A nanobody against a transposase zinc-ribbon domain-containing protein

Our target is a transposase zinc-ribbon domain-containing protein from Flavobacteriales: MIKSDFKSIEEVLKAYPNEQACIEHLEQIRWNGDIKSPFDSSSKVYRCKNNRYRCKNTGKYFNVKTNTIFDNTKLGLQKWFVALYIVDSKQHISSLQLSRDIGITQKSAWLMLQRIRKCFGIESNLSS

Our starting binder is this nanobody, numbered sequentially along the chain: QVQLQESGGGLVQAGGSLRLSCTYSGQRLLLPGMGWFRQAPGKERETVATIDWRTGSTQYADAVKGRFTISRDNAKDTVYLEMNSLKPEDTAVYYCASIFRIDPYTPYYNWGQGTQVTVSS

Modelled complex:
């Protein structure tokens, strides 16, 4: 559980002290060294500047956030990681309370909550 | 870095029992669960059992229901697979995996190295 890894927001920020640390964690989760294009999983992938990649077969660029709950976000990943910790740690949290806890607008907090809650649980990726 | 260390595999006679262990290290942010998977020669990797990290809810493949039990020890970040009444068809390489979700549809797995379980008749 999150409690065995983190006891506070401060511990989350120490583990992920900047945007790059968050990106590296997401890259390990998503790819674990085997980077796949979200546009063509069989394509060769070129590593580019600023944590970007290019899919050879489609010519499209992507990063670790592409096609995830973090896609096209203007909020820093640290705020997302803190939000993930808070939502996992609390049984029920309002968008107003989350917005106060991490210093974002209530609208942004509401969007975060909706996206984060869709990723809870591991139900039913077992195929029959 | 997320690291998985499996142990407990081996050779056992049919009807016997084994307990597999998997120790997880690393950050558990975005980690809704863990599971045990297996791959027999010439077959695709299949799910054996999963456990939801937040609720403790478990799921099992039909072939192992009633014989296998997945459990966890949160104090040691360890997941177990107790395998009882083993059959030759349970022979496979067993993998532990951490299961991450960063979108609502696609789970992402970090795999252990695998441990061989061989059930002789």
């Amino acid at each position: 559980m999150i409690k065995s890894d983190f006891k506070s927001i401060e511990e989350v920020l120490k583990a992920y002290p900047n945007e790059q640390a968050c990106i590296e964690h997401l890259e390990q989760i998503r790819w674990n060294g085997d980077i796949k294009s979200p546009f063509d999983s069989s394509s060769k992938v070129y590593r580019c500047k600023n944590n970007r990649y290019r899919c050879k077969n489609t010519g499209k660029y992507f990063n670790v956030k592409t096609n995830t709950i973090f896609d096209n976000t203007k909020l820093g990943l640290q705020k997302w990681f803190v939000a993930l910790y808070i939502v996992d740690s609390k049984q029920h949290i309002s968008s107003l309370q989350l917005s106060r806890d991490i210093g974002i607008t209530q609208k942004s907090a509401w969007l975060m909550l909706q996206r984060i809650r869709k990723c809870f649980g591991i139900e039913s990726n077992l195929s029959s | 870095q997320v690291q998985l260390q499996e142990s407990g595999g081996g050779l056992v006679q049919a009807g016997g029992s084994l307990r597999l262990s998997c120790t997880y290290s690393g950050q558990r942010l975005l980690l809704p669960g863990m599971g045990w998977f297996r791959q027999a020669p010439g077959k695709e990797r299949e799910t054996v059992a999963t456990i939801d990290w937040r609720t403790g809810s478990t799921q099992y493949a039909d072939a192992v229901k009633g014989r296998f039990t997945i459990s966890r020890d949160n104090a040691k970040d360890t997941v177990y697979l107790e395998m009882n009444s083993l059959k030759p068809e349970d022979t496979a390489v067993y993998y532990c995996a951490s299961i991450f979700r960063i979108d609502p549809y696609t789970p992402y797995y970090n795999w252990g190295q695998g441990t061989q379980v061989t059930v002789s008749s």

Every structure and every change in binding is a computational prediction, unconfirmed by measurement.

1. We begin with I102L, in the binder's CDR3. The predicted interaction keeps about the strength of the incumbent, our best design so far. Isoleucine rests against target R30, T68 and F70 and makes a backbone-to-backbone hydrogen bond with I69. Leucine keeps that bond and trades target F70 for I29. The site seems to accept either branching of a side chain this size, and we stay with the starting design.

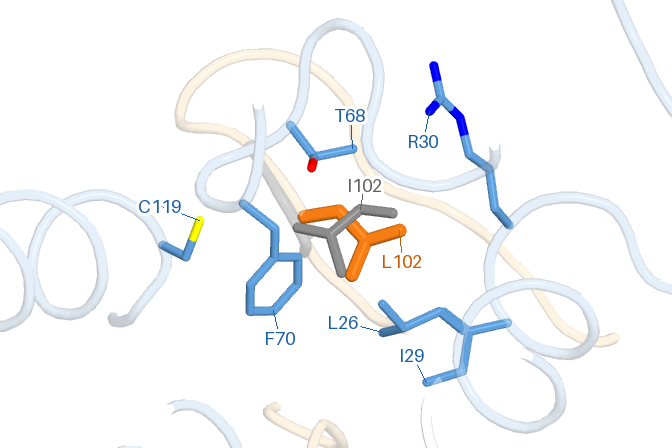
I102L near target I29, R30, T68 and F70, with the old side chain gray, the new one orange and the target's residues blue. The close-ups each come from a single predicted structure, whose polar contacts are dashed; the text counts only contacts that most of the models share.

2. With L29Q, in CDR1, the binder's predicted hold on the target loosens sharply. The leucine lies against target F81, L84 and Y85, a greasy, aromatic surface. With glutamine we get no reliable model of the complex, so we cannot describe new contacts. A likely explanation is that an amide gives up water here without finding hydrogen-bond partners in return.

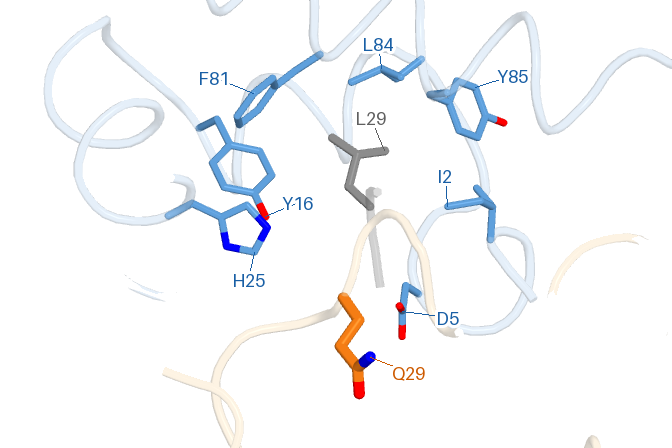
L29Q laid onto the earlier design's pose, near target Y16, H25, F81, L84 and Y85.

3. Carrying P32Y, also in CDR1, the modelled complex appears more stable than the incumbent. Proline sits against target G121 and I122, whereas tyrosine meets F120, and the binder changes position. Binder L30 now reaches F120 too, binder R54 contacts I122, and binder Y105 forms a hydrogen bond with K118. Pairing two aromatic side chains plausibly helps, though we cannot separate that from the rearrangement. This variant becomes the incumbent, and we carry Y32 forward.

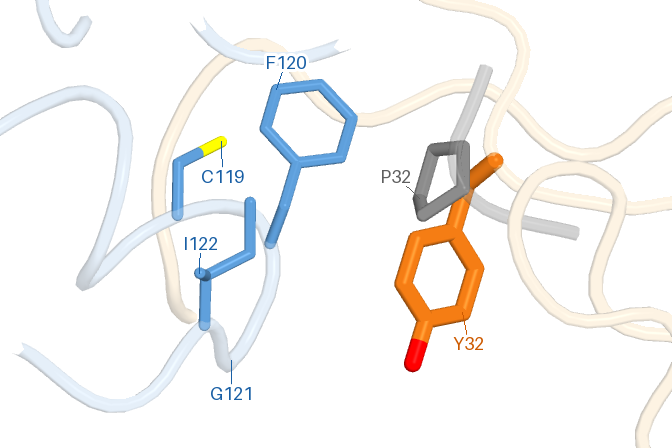
P32Y beside target C119, F120, G121 and I122.

4. Next door in CDR1, the L31P variant is predicted to bind less strongly. Leucine only grazes target F120, while proline settles against L84, C119 and F120. But look at the neighbours as the pose moves. Binder D52 and R54 find new contacts with I122 and F120 respectively, yet binder Q27 leaves Y16, and binder L30 leaves F70 and F120. Proline restricts the backbone, so it may win its own contacts at the expense of the loop's fit.

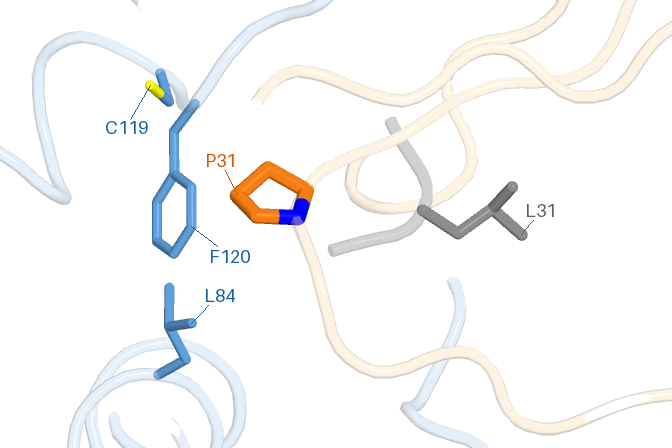
L31P near target L84, C119 and F120, with the old binder laid onto the new pose.

5. The R101N edit, in CDR3, is predicted to hurt binding. Arginine brushes target C119 and F120, and asparagine sits more closely against F120. Elsewhere, binder Q1 and N110 gain hydrogen bonds to target Q28, and binder R54 reaches M1. These contacts do not explain the loss. Arginine's length or charge may matter in ways they miss, and we keep it.

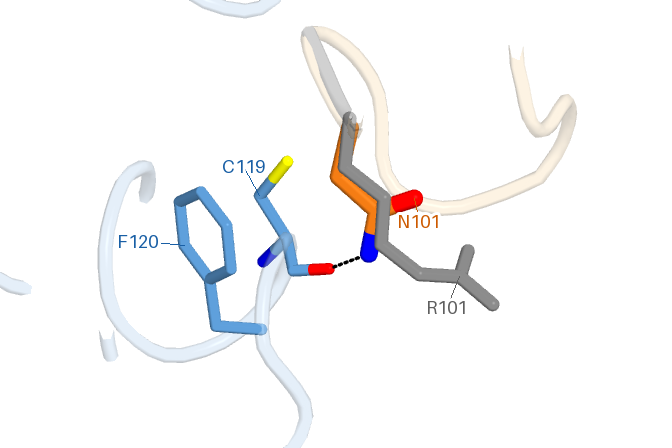
R101N beside target C119 and F120.

6. Back in CDR1, the interaction computed for L30Y loses strength against the incumbent. Leucine nestles among target I29, F70, L84 and F120. Tyrosine keeps I29 and L84 but exchanges the two phenylalanines for H25, L26 and F81, while binder Y108 loses touch with target I29. We might infer that the ring is too bulky for the leucine's place and disturbs the packing nearby.

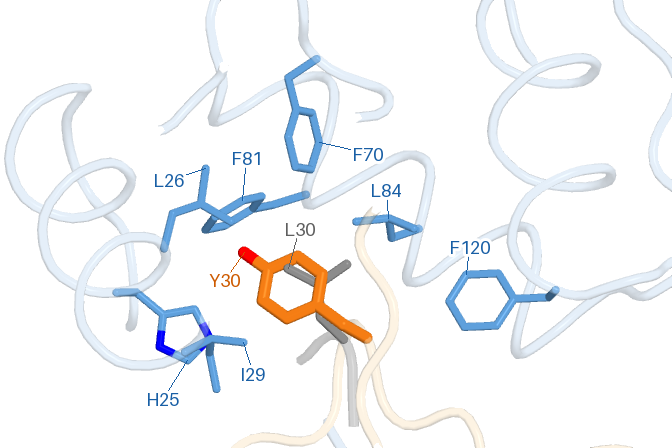
L30Y among target H25, L26, I29, F70, F81, L84 and F120.

7. With Y108L, in CDR3, the expected hold on the target is essentially unchanged. Tyrosine covers target I29 and R30, both in a helix, and leucine retains only R30. The aromatic ring and its hydroxyl therefore look dispensable here, perhaps because a smaller nonpolar group still covers enough surface. A tie leaves the incumbent in place.

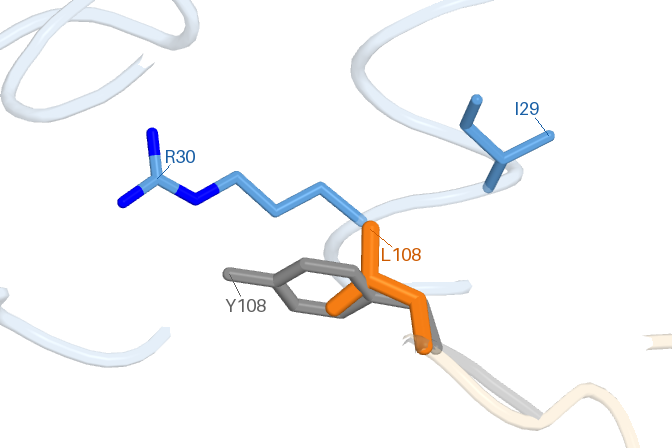
Y108L next to target I29 and R30.

8. Carrying T55S, in CDR2, the predicted complex appears about as stable as the incumbent. Neither threonine nor serine makes a lasting contact with the target. The edit removes a methyl group and keeps the hydroxyl, a modest change at a position with little apparent part in the interface. We keep threonine.

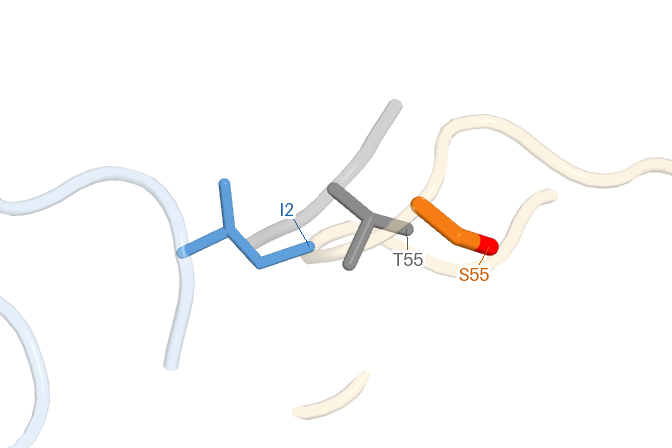
T55S, with target I2 drawn.

9. The D103F variant, in CDR3, is expected to bind more weakly. Aspartate skims target N67, T68, I69 and C119, while phenylalanine presses against R30, N67 and T68, and the binder shifts. Binder P104 gains I69, and binder Y108 gains a hydrogen bond to the target R30 backbone. Over in CDR1, however, binder L29 loses L84, and binder L30 loses F70 and F120. Accommodating this ring may pull the other loop out of its best fit.

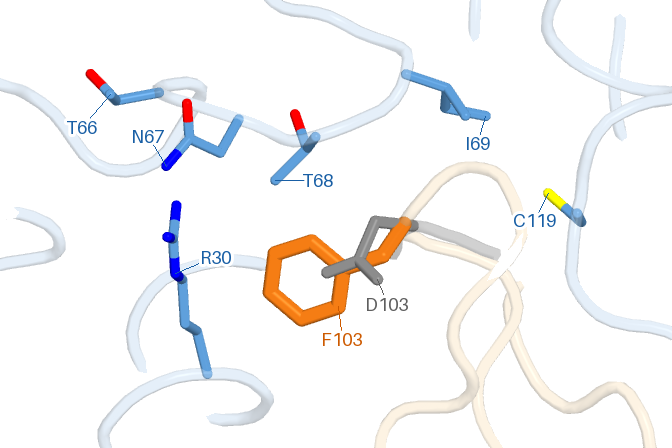
D103F near target R30, N67, T68, I69 and C119.

10. The L30N edit, in CDR1, is predicted to be roughly neutral for binding. Of the leucine's partners, target I29, F70, L84 and F120, asparagine keeps only I29, but it adds a hydrogen bond to H25. That bond may repay the lost packing. Set beside the tyrosine result, this suggests that size matters more than polarity at binder position 30. Leucine stays.

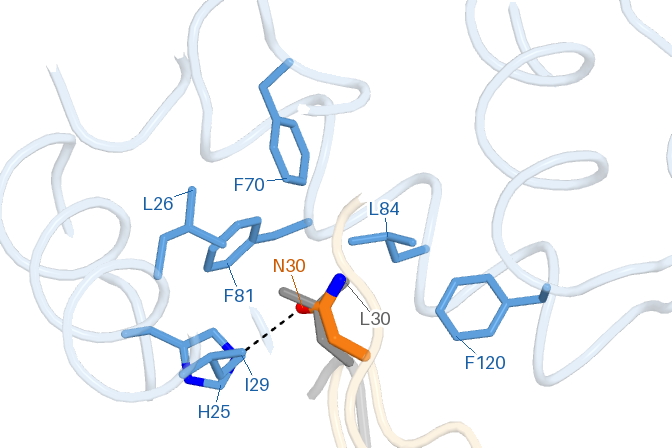
L30N among target H25, I29, F70, L84 and F120.

11. In CDR3, the modelled interaction of I102W loses a great deal of strength against the incumbent. Tryptophan keeps the isoleucine's backbone bond and its contacts with target R30, T68 and F70, and adds packing against I29 and I69. Meanwhile binder L30 loses target I29, binder Y105 loses its bond to K118, and binder D77 approaches target D5, another negative charge. Since leucine is tolerated here, crowding is the likely problem. Touching more of the target need not mean fitting it better.

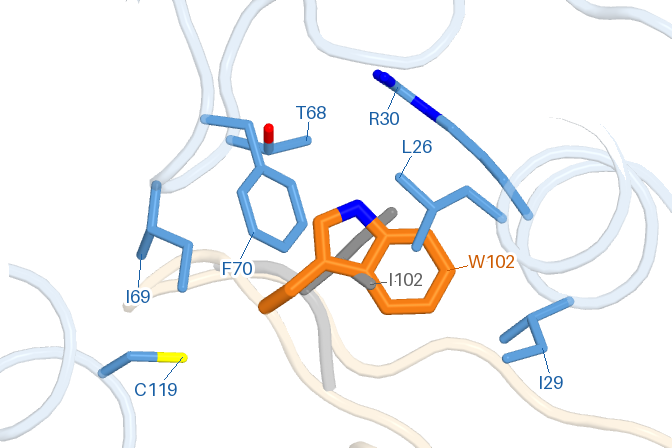
I102W among target I29, R30, T68, I69 and F70.

12. With D103M, in CDR3, the computed hold on the target stays about the same. In place of the aspartate's glancing contacts, methionine lies against target T68, and the hydrogen bond from binder Y105 to K118 disappears. So a negative charge does not seem essential here, and a flexible chain may fit where the rigid phenyl ring does not. The incumbent stands.

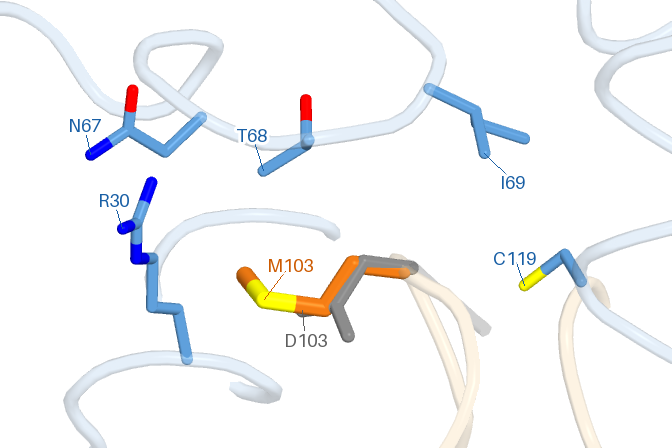
D103M near target R30, N67, T68, I69 and C119.

13. Carrying L29D, in CDR1, the complex is predicted to be far less stable than the incumbent. In the current pose, leucine is surrounded by target F6, Y16, F81 and L84, and its backbone forms a hydrogen bond with H25. Aspartate, like glutamine, yields no trustworthy pose. Burying a charge is costly, and the two results together suggest that this pocket needs a nonpolar occupant.

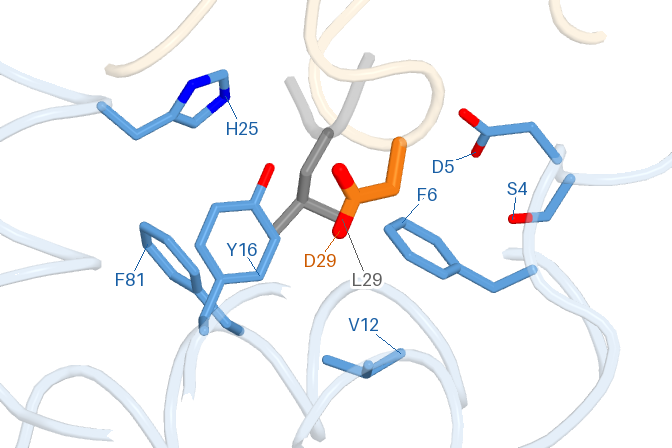
L29D laid onto the earlier design's pose, near target D5, F6, Y16, H25 and F81.

14. The Y105T variant, in CDR3, is predicted to bind about as strongly. Tyrosine makes a hydrogen bond with target K118, and the shorter threonine makes no persistent contact at all. That bond seems to be worth little, perhaps because water can satisfy both partners just as well. Its loss alone is thus unlikely to explain the tryptophan result. We keep tyrosine.

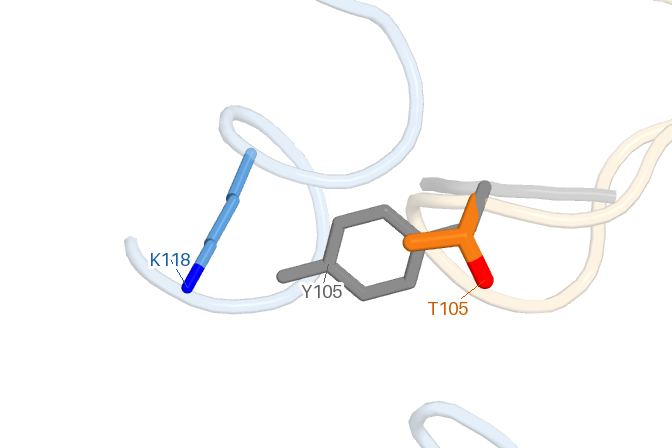
Y105T beside target K118.

15. The L29I edit, in CDR1, is predicted to help binding. Isoleucine keeps the leucine's contacts with target F6, Y16 and F81 and the backbone bond to H25. It gives up L84 and packs against H25 instead. Still nonpolar, but branched nearer the backbone, it may match the pocket more closely. The gain comes even though binder I102 loses F70 and framework residue D77 approaches the like-charged target D5. This is our new incumbent, carrying both L29I and P32Y.

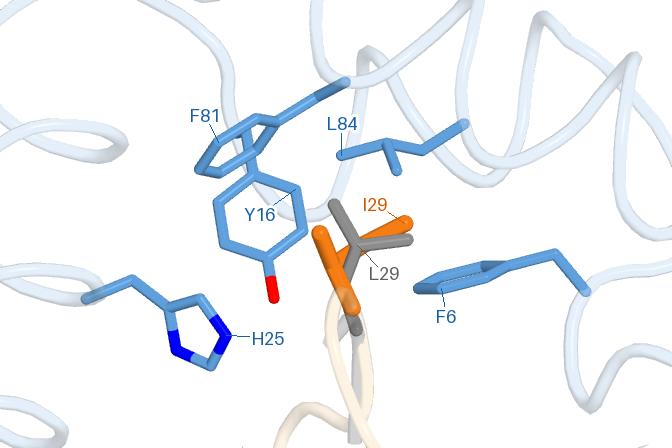
L29I among target F6, Y16, H25, F81 and L84.

16. In CDR3, the predicted interaction of D103S loses strength against the incumbent. Serine, just like aspartate, makes only faint contact with target N67, T68, I69 and C119, so the contacts offer no explanation. With methionine tolerated and both serine and phenylalanine unfavorable, no simple rule of charge or polarity covers this position. Aspartate remains.

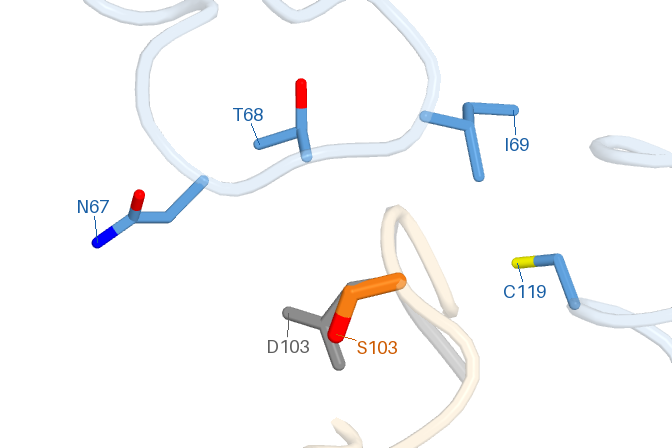
D103S near target N67, T68, I69 and C119.

17. With L31M, in CDR1, the modelled hold on the target is effectively unchanged. Both side chains just brush target F120. The pose moves and binder D77 draws away from target D5, with no net benefit. Unlike proline, methionine leaves the backbone unconstrained, which may be why it is tolerated. We keep the incumbent.

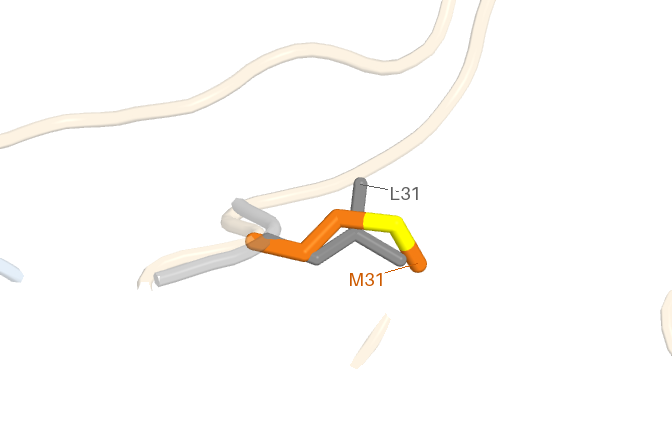
L31M, with no target residue close enough to be drawn.

Our best design overall carries L29I and P32Y. It is predicted to bind far better than the start, and its interface is modelled with confidence: QVQLQESGGGLVQAGGSLRLSCTYSGQRILLYGMGWFRQAPGKERETVATIDWRTGSTQYADAVKGRFTISRDNAKDTVYLEMNSLKPEDTAVYYCASIFRIDPYTPYYNWGQGTQVTVSS

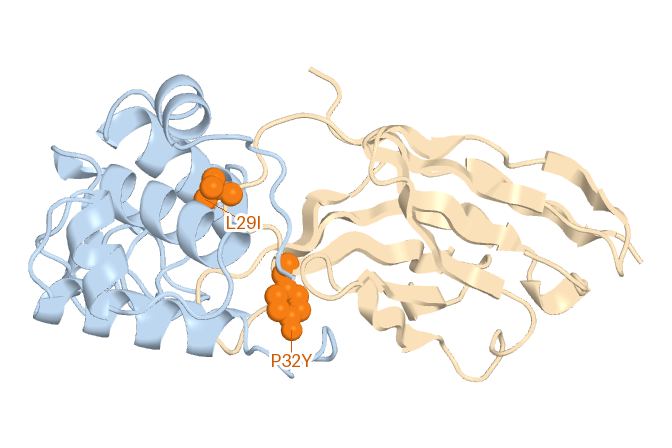
The whole final complex, with the target pale blue, the binder pale orange and the side chains that differ from the start as orange spheres.

So what does this target want? The predictions favor an interface carried by CDR1 and CDR3. Binder position 29 needs a nonpolar side chain among target F6, Y16, H25 and F81, with isoleucine the best of those tried. Position 32 does better with tyrosine, against target F120, than with proline. Position 30 takes a compact residue, either leucine for packing or asparagine for a bond to target H25. Position 102 suits a medium aliphatic side chain beside target R30 and T68, with its backbone bonded to I69.

Around that core, the predictions favor keeping binder R101 and D103, for reasons the contacts leave unclear. The salt bridge from binder R28 to target D5 and the packing of binder F100 on target I29 are present at both start and finish, but their worth is untested. Binder positions 55, 105 and 108 tolerate the smaller residues tried.

What the predictions disfavor is a polar or charged side chain at binder position 29, proline at 31, asparagine at 101, serine at 103, and aromatic bulk at 30, 102 or 103. Those rings all find new contacts while other binder residues lose theirs, so we should judge an edit by the fit of the whole interface.